# Nanobody substitutions against a DUF2493 domain-containing protein

The nanobody covered one face of a helix, a short strand and the neighbouring loops of its target, a DUF2493 domain-containing protein from a marine sediment metagenome. This surface mixed glutamates and a lysine with leucine, proline and aromatic side chains.

Target sequence: MKVIIAGSRQIMNYQLVSAVISNTLSKYNIQITEIVSGCAGGVDTLGEQWALEHGVKVEPFPALWDDITVPNALIRTNKFGKQYNARAGFQRNEKMAQYGDVLIAVWDGESRGTRDMIKAAKSKNLAVYVYNTSIGG

Starting nanobody sequence: QVQLQESGGGLVQAGGSLRLSCAASGTISNIRYMGWYRQAPGKEREFVATISSDGRIFYADSVKGRFTISRDNAKNTVYLQMNSLKPEDTAVYYCAVYLTGRPSQIYWGQGTQVTVSS

Predicted starting complex, target first:
């Protein structure tokens, strides 16, 4: 199965994220073939680290902030006058949900990017496992 | 197709140093990670270190502070500088490259023997 690892950029605890991944795969008997990563900081990076440590393939889905030609782009201008697509992160999440089979999310309960990833995965009928760190976890 | 050429293994006394090299060739425009794994006799292959194309580095706890991974993007070559070697570092060291795609692929080198004598 292709497993999306997503979560809050503020979560930096590798031991936590590694345990969540390993325990979820074991508990639900998920035969992982690759990690699908949004290439953001925090949980995304820690999921890539888990994959590398376990010899598991990583399929990256970086947000294409500089591609303003995509349909439904939300064009913004940064402080240097360069245009970018402000929806690139959400559009990347849709592509990941279309590609993957499972979502494992490690979420602070507040990150909007993680909320969107969960919504996208559910709309594609992926198996979704959410670990909310703000609820005593 | 990706071809991997490893070099730099050998016999060294404990406390010594070795530098491993791995050059990638072939269809290599989409290499995201390059790294090193090792396998001691009777043990599973274990992670040693990786470096991403954008410079992110991960080390196994057992080698952190003693080993340094680096990458020459122009040569598509990854290096592992191994210092303060211990007998426990004795293993076959494998180069690995991670190519992006749908599906993504991992290519493995043939391995190079590192032997650390006490």
């Amino acid at each position: 199965m292709k497993v999306i690892i997503a979560g809050s950029r503020q979560i930096m605890n590798y031991q936590l994220v590694s345990a969540v991944i390993s325990n979820t795969l074991s508990k639900y008997n998920i035969q992982i073939t690759e990690i699908v990563s949004g290439c953001a900081g925090g949980v995304d990076t820690l999921g890539e680290q888990w994959a590398l440590e376990h010899g598991v393939k990583v399929e990256p889905f970086p947000a294409l902030w500089d591609d303003i030609t995509v349909p439904n782009a939300l064009i913004r201008t940064n402080k240097f006058g360069k245009q970018y697509n402000a929806r690139a992160g959400f559009q990347r999440n849709e592509k990941m949900a279309q590609y993957g089979d499972v979502l494992i999310a490690v979420w602070d309960g507040e990150s909007r990017g993680t909320r969107d990833m969960i919504k996208a995965a559910k709309s594609k009928n992926l198996a979704v496992y959410v670990y909310n760190t703000s609820i005593g976890g | 197709q990706v071809q991997l050429q490893e070099s730099g293994g050998g016999l060294v006394q404990a406390g010594g140093s070795l530098r491993l090299s791995c050059a990638a060739s072939g269809t290599i425009s989409n290499i995201r990670y390059m790294g090193w794994y090792r396998q001691a006799p009777g043990k599973e292959r274990e992670f040693v270190a990786t470096i991403s194309s954008d410079g992110r580095i991960f080390y196994a706890d057992s080698v952190k502070g003693r080993f340094t991974i680096s990458r020459d993007n122009a040569k598509n070559t990854v290096y592992l500088q191994m210092n303060s070697l211990k007998p426990e570092d004795t293993a076959v060291y494998y180069c690995a490259v991670y190519l992006t795609g749908r599906p993504s692929q991992i290519y493995w080198g043939q391995g190079t023997q590192v032997t650390v004598s006490s």

Residues are numbered sequentially along each chain, not by an antibody scheme. All structures and binding outcomes here came from computation, and none was measured. Each mutant was made from, and compared with, the best design so far, called the reference.

In the starting design, binder Phe47, Thr50 and Phe58 gathered around Leu52 on the target helix, while binder Arg32, Tyr33 and Arg56 made polar contacts with target Glu48. CDR3 ran along the target from Lys57 to Phe61.

## 1. Tyr98Arg+Arg102Thr

Tyr98Arg+Arg102Thr, both in CDR3, greatly reduced predicted binding. Binder Tyr98 had rested against target Leu52 and Lys57. Binder Arg102 had formed a salt bridge with target Glu59 and lain against target Phe61 and Tyr99. The mutant could not be placed reliably, and this pair alone did not show which loss mattered.

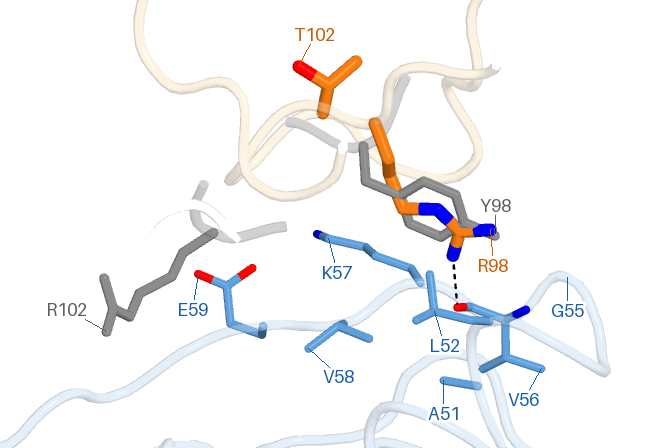
Tyr98Arg+Arg102Thr, with old side chains in gray, new ones in orange and target residues, including Leu52, Lys57 and Glu59, in blue. Only one of the repeated predictions is pictured each time, with dashes for its possible hydrogen bonds; the text goes by what most predictions agree on, which may be fewer bonds.

## 2. Ile57Leu+Arg102Thr

The predicted effect of Ile57Leu+Arg102Thr was negative. Binder Ile57, in CDR2, had no consistent target contact, so suspicion fell on the loss of the Arg102 salt bridge. However, the mutant's position was uncertain and the substitutions were not separated.

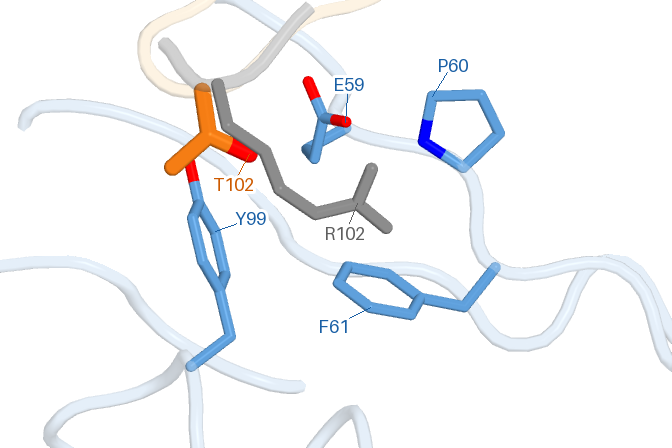
Arg102Thr near target Glu59, Phe61 and Tyr99, with the mutant overlaid on the earlier design's pose.

## 3. Tyr98Arg

Tyr98Arg alone sharply reduced predicted binding, and the starting design remained the reference. No dependable complex emerged. In this background, the aromatic ring probably suited target Leu52 and the hydrocarbon stem of target Lys57 better than a flexible, positive side chain did.

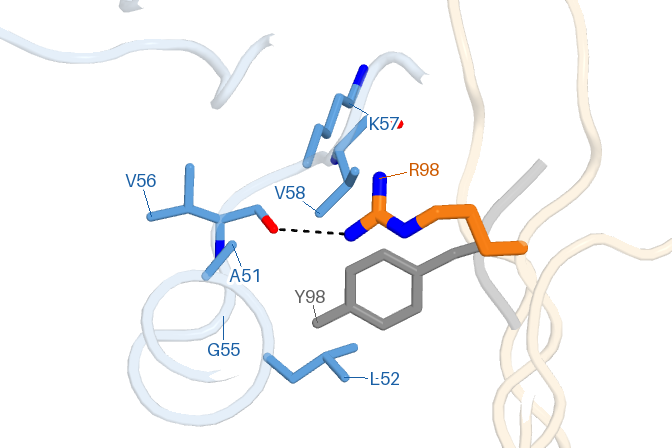
Tyr98Arg beside target Leu52, Lys57 and Val58.

## 4. Arg32Trp

With Arg32Trp in CDR1, predicted binding improved, and the mutant became the reference. The arginine had paired with target Glu48 and touched target Pro60. Tryptophan gave up the salt bridge, kept the proline contact and reached target Cys39. Its broad ring may have suited this nonpolar patch well enough to outweigh the lost charge pair.

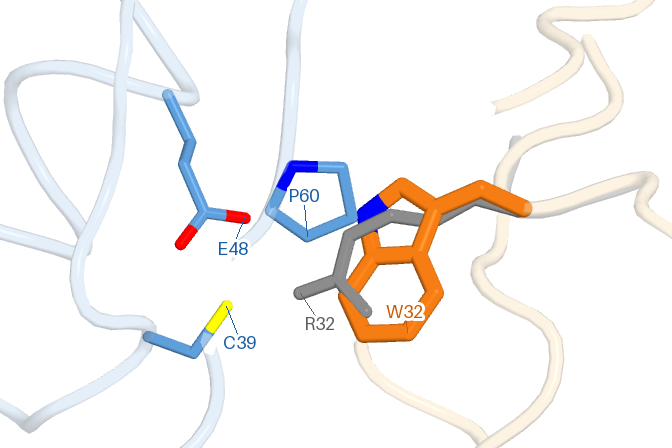
Arg32Trp with target Cys39, Glu48 and Pro60.

## 5. Arg102Thr

On its own, Arg102Thr had a strongly negative predicted effect and was not kept. Arginine had held target Glu59 through a salt bridge and a backbone hydrogen bond, and had leaned on target Phe61 and Tyr99. Threonine made no lasting contact, suggesting that this version of CDR3 needed a long side chain to reach the target.

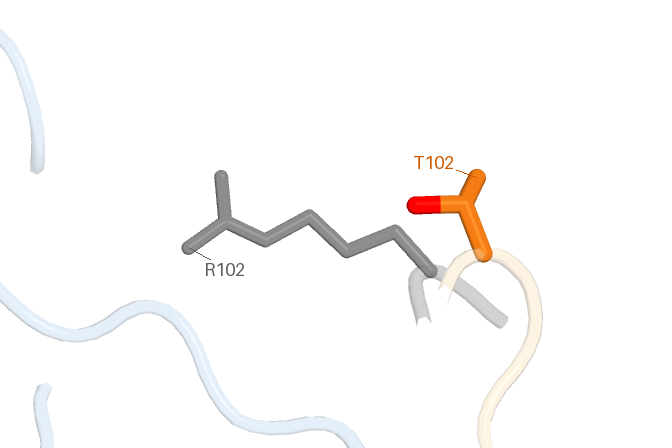
Arg102Thr, with the old binder overlaid on the new pose and no target residue near enough to draw.

## 6. Thr100Gly

Thr100Gly improved predicted binding and was carried forward. The CDR3 threonine had sat against target Pro60, whereas glycine only grazed target Glu59 and Pro60. The contacts did not explain the gain, although glycine's backbone freedom may have eased the loop's fit.

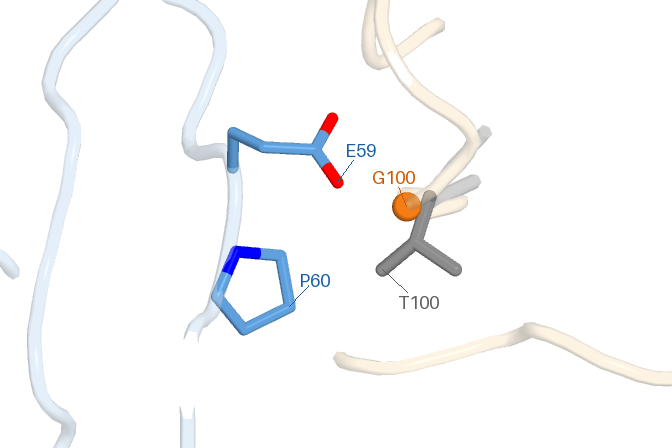
Thr100Gly next to target Glu59 and Pro60.

## 7. Leu99Ala+Arg102Thr

The predicted effect of Leu99Ala+Arg102Thr was positive, and both substitutions entered the reference. Neither leucine nor alanine at binder position 99 consistently touched the target. Thr102 lost the interactions with target Glu59 but still met target Phe61 and Tyr99.

Contacts also shifted elsewhere. Binder Tyr33 gained packing against target Pro60, and binder Tyr59 and Asp61 gained backbone hydrogen bonds to target Gln49 and Glu53, respectively. Binder Tyr33, Tyr37 and Thr50 lost contacts with target Leu52. A loop carrying Ala99 and Gly100 may have settled differently and accommodated threonine, but neither new substitution could be credited alone.

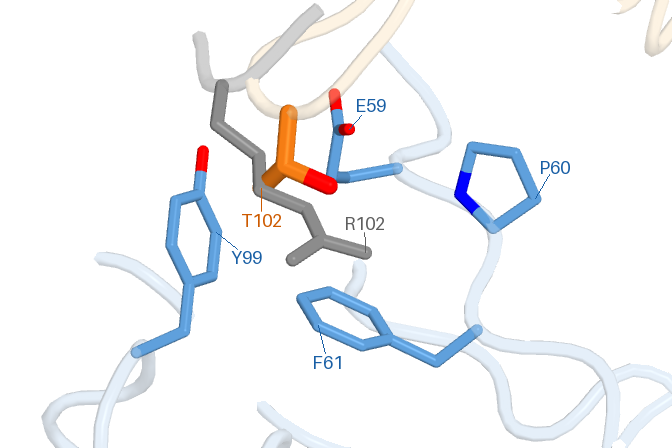
Arg102Thr with target Glu59, Pro60, Phe61 and Tyr99.

## 8. Phe58Leu

Predicted binding was greatly reduced by Phe58Leu in CDR2. Phenylalanine had spanned Thr45, Glu48, Gln49 and Leu52 on the target helix, of which leucine reached only Glu48 and Gln49. The backbone hydrogen bonds from binder Tyr59 and Asp61 also disappeared. Hydrophobicity was apparently insufficient without the breadth of the ring.

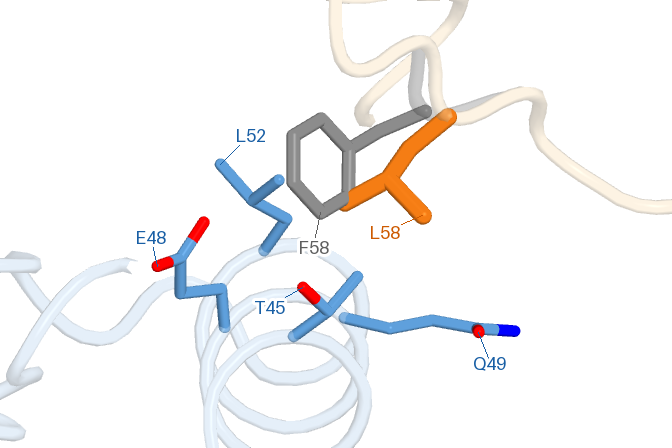
Phe58Leu against target Thr45, Glu48, Gln49 and Leu52.

## 9. Arg56Gln

Arg56Gln had a large negative predicted effect. This CDR2 arginine had touched target Cys39, hydrogen-bonded to target Thr45 and formed a salt bridge with target Glu48. The mutant had no trustworthy placement, but a shorter, neutral glutamine probably could not reproduce that combination.

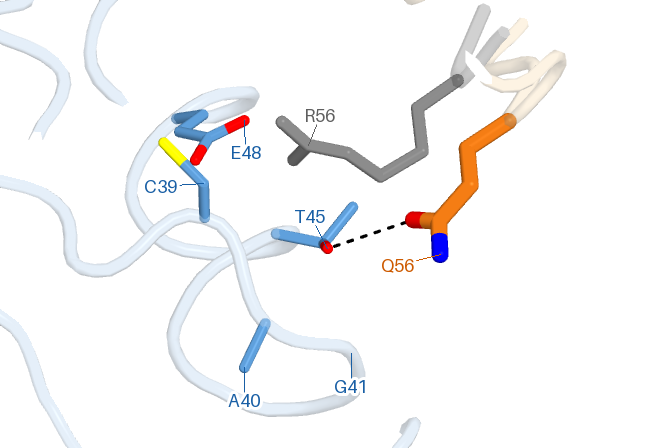
Arg56Gln near target Cys39, Thr45 and Glu48.

## 10. Tyr59Asn

Tyr59Asn left predicted binding essentially unchanged, and the reference kept tyrosine. Both residues at this CDR2 position hydrogen-bonded to target Gln49 through the backbone, which likely explained why the side chain mattered little.

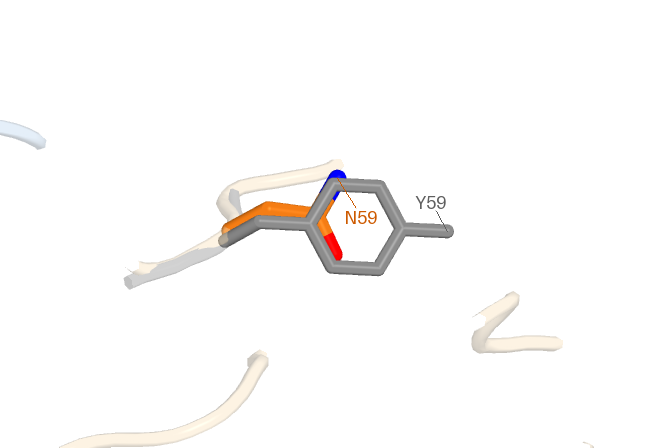
Tyr59Asn, with no target residue close enough to be shown.

## 11. Arg56Asn

With Arg56Asn, predicted binding was sharply reduced. The model did not settle on a convincing complex. Like glutamine, asparagine could offer hydrogen bonds, but it had no charge to pair with target Glu48 and presumably too little reach for target Cys39 and Thr45.

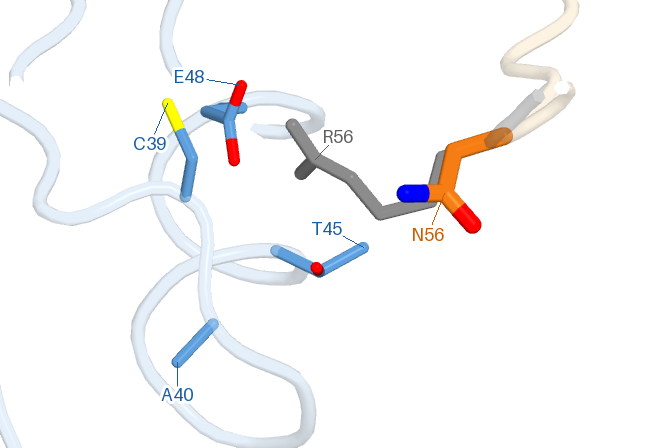
Arg56Asn near target Cys39, Thr45 and Glu48, with the mutant overlaid on the earlier design's pose.

## 12. Tyr98Arg

Tyr98Arg, made on the current reference, improved predicted binding and was retained. By now binder Tyr98 no longer lay against target Leu52 and only brushed target Lys57 and Val58. Arginine packed along Lys57 and hydrogen-bonded to the Val58 backbone.

The gain came despite the lysine's nearby positive charge and the loss of backbone hydrogen bonds from binder Asp61 to target Glu53 and from binder Ser104 to target Lys57. Compared with mutant 3, there was probably little aromatic packing left to sacrifice.

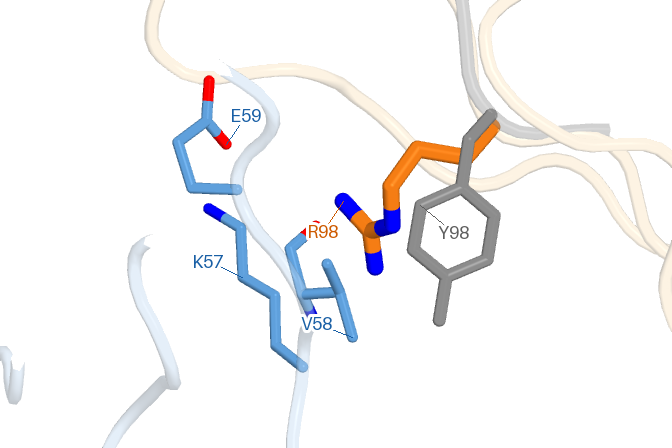
Tyr98Arg beside target Lys57, Val58 and Glu59.

## 13. Pro103Leu

The predicted effect of Pro103Leu in CDR3 was strongly negative. Proline had made only glancing contact with target Lys57, Glu59 and Tyr99, and the mutant could not be positioned with confidence. Such light contacts hardly explained the loss, suggesting that proline's restricted backbone helped shape the loop.

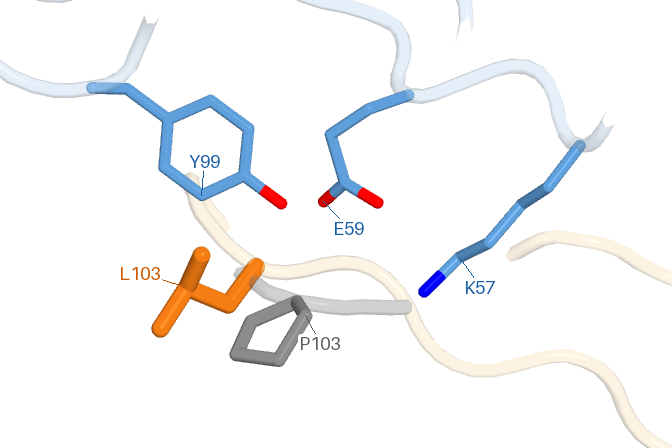
Pro103Leu with target Lys57, Glu59 and Tyr99.

## 14. Pro103Tyr

Pro103Tyr greatly reduced predicted binding. No reliable arrangement replaced the proline's faint contacts. An aromatic side chain thus did not substitute for proline any more than an aliphatic one had, consistent with a role in backbone geometry.

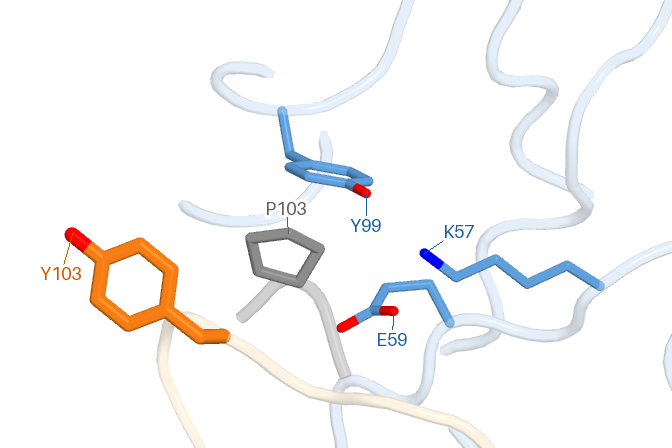
Pro103Tyr near target Lys57, Glu59 and Tyr99, with the mutant superimposed on the earlier design's pose.

## 15. Arg56Leu+Pro103Thr

For Arg56Leu+Pro103Thr, predicted binding was much reduced. The mutant's orientation remained unresolved. Leucine could not supply arginine's salt bridge to target Glu48 or its hydrogen bonds to target Thr45 and the Cys39 backbone, while threonine removed the proline's constraint. Either change, or both, could have been responsible.

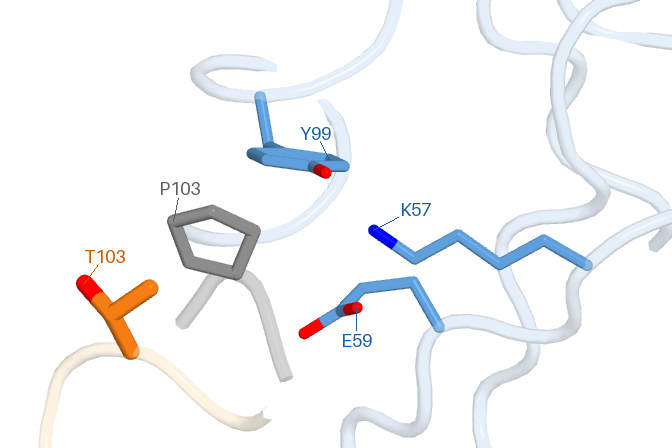
Pro103Thr near target Lys57, Glu59 and Tyr99, with the mutant superimposed on the earlier design's pose.

## The final design and what this target wants

The best design was mutant 12, carrying Arg32Trp+Tyr98Arg+Leu99Ala+Thr100Gly+Arg102Thr. Its predicted binding was greatly improved over the start, and its interface was modelled with confidence.

Final sequence: QVQLQESGGGLVQAGGSLRLSCAASGTISNIWYMGWYRQAPGKEREFVATISSDGRIFYADSVKGRFTISRDNAKNTVYLQMNSLKPEDTAVYYCAVRAGGTPSQIYWGQGTQVTVSS

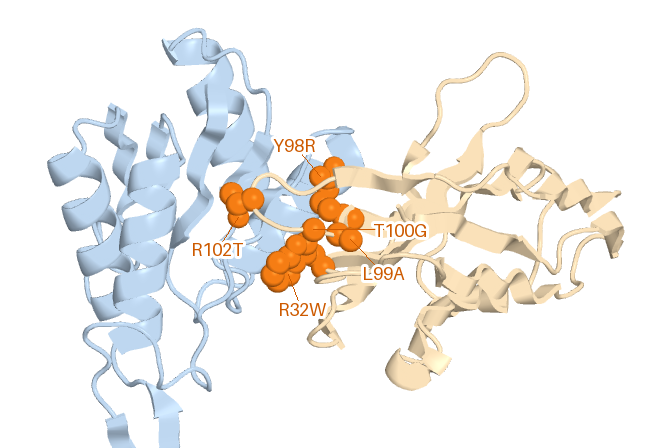
The whole final complex, with the target in pale blue, the binder in pale orange and side chains that differ from the start as orange spheres.

On the target helix, the predictions favored a broad aromatic ring at binder position 58 and a long, positive arginine at position 56, engaging target Thr45 and Glu48. Binder Tyr33 also bonded to that glutamate, and binder Phe47 and Thr50 covered target Leu52 in the final model, though these were never varied. At binder position 32, tryptophan was preferred, ending up against target Pro60 and Pro62.

Along the target strand, the favored CDR3 combined Ala99, Gly100 and Pro103. Its Arg98 bonded to the target Val58 backbone, its Ser104 to target Glu59, and its Thr102 rested on target Phe61 and Tyr99.

The predictions argued against shrinking binder Phe58, replacing Arg56 with shorter neutral residues or removing Pro103, whereas position 59 tolerated asparagine. They also cautioned against moving substitutions between backgrounds: Arg98 and Thr102 were favored only once neighbouring CDR3 residues had changed.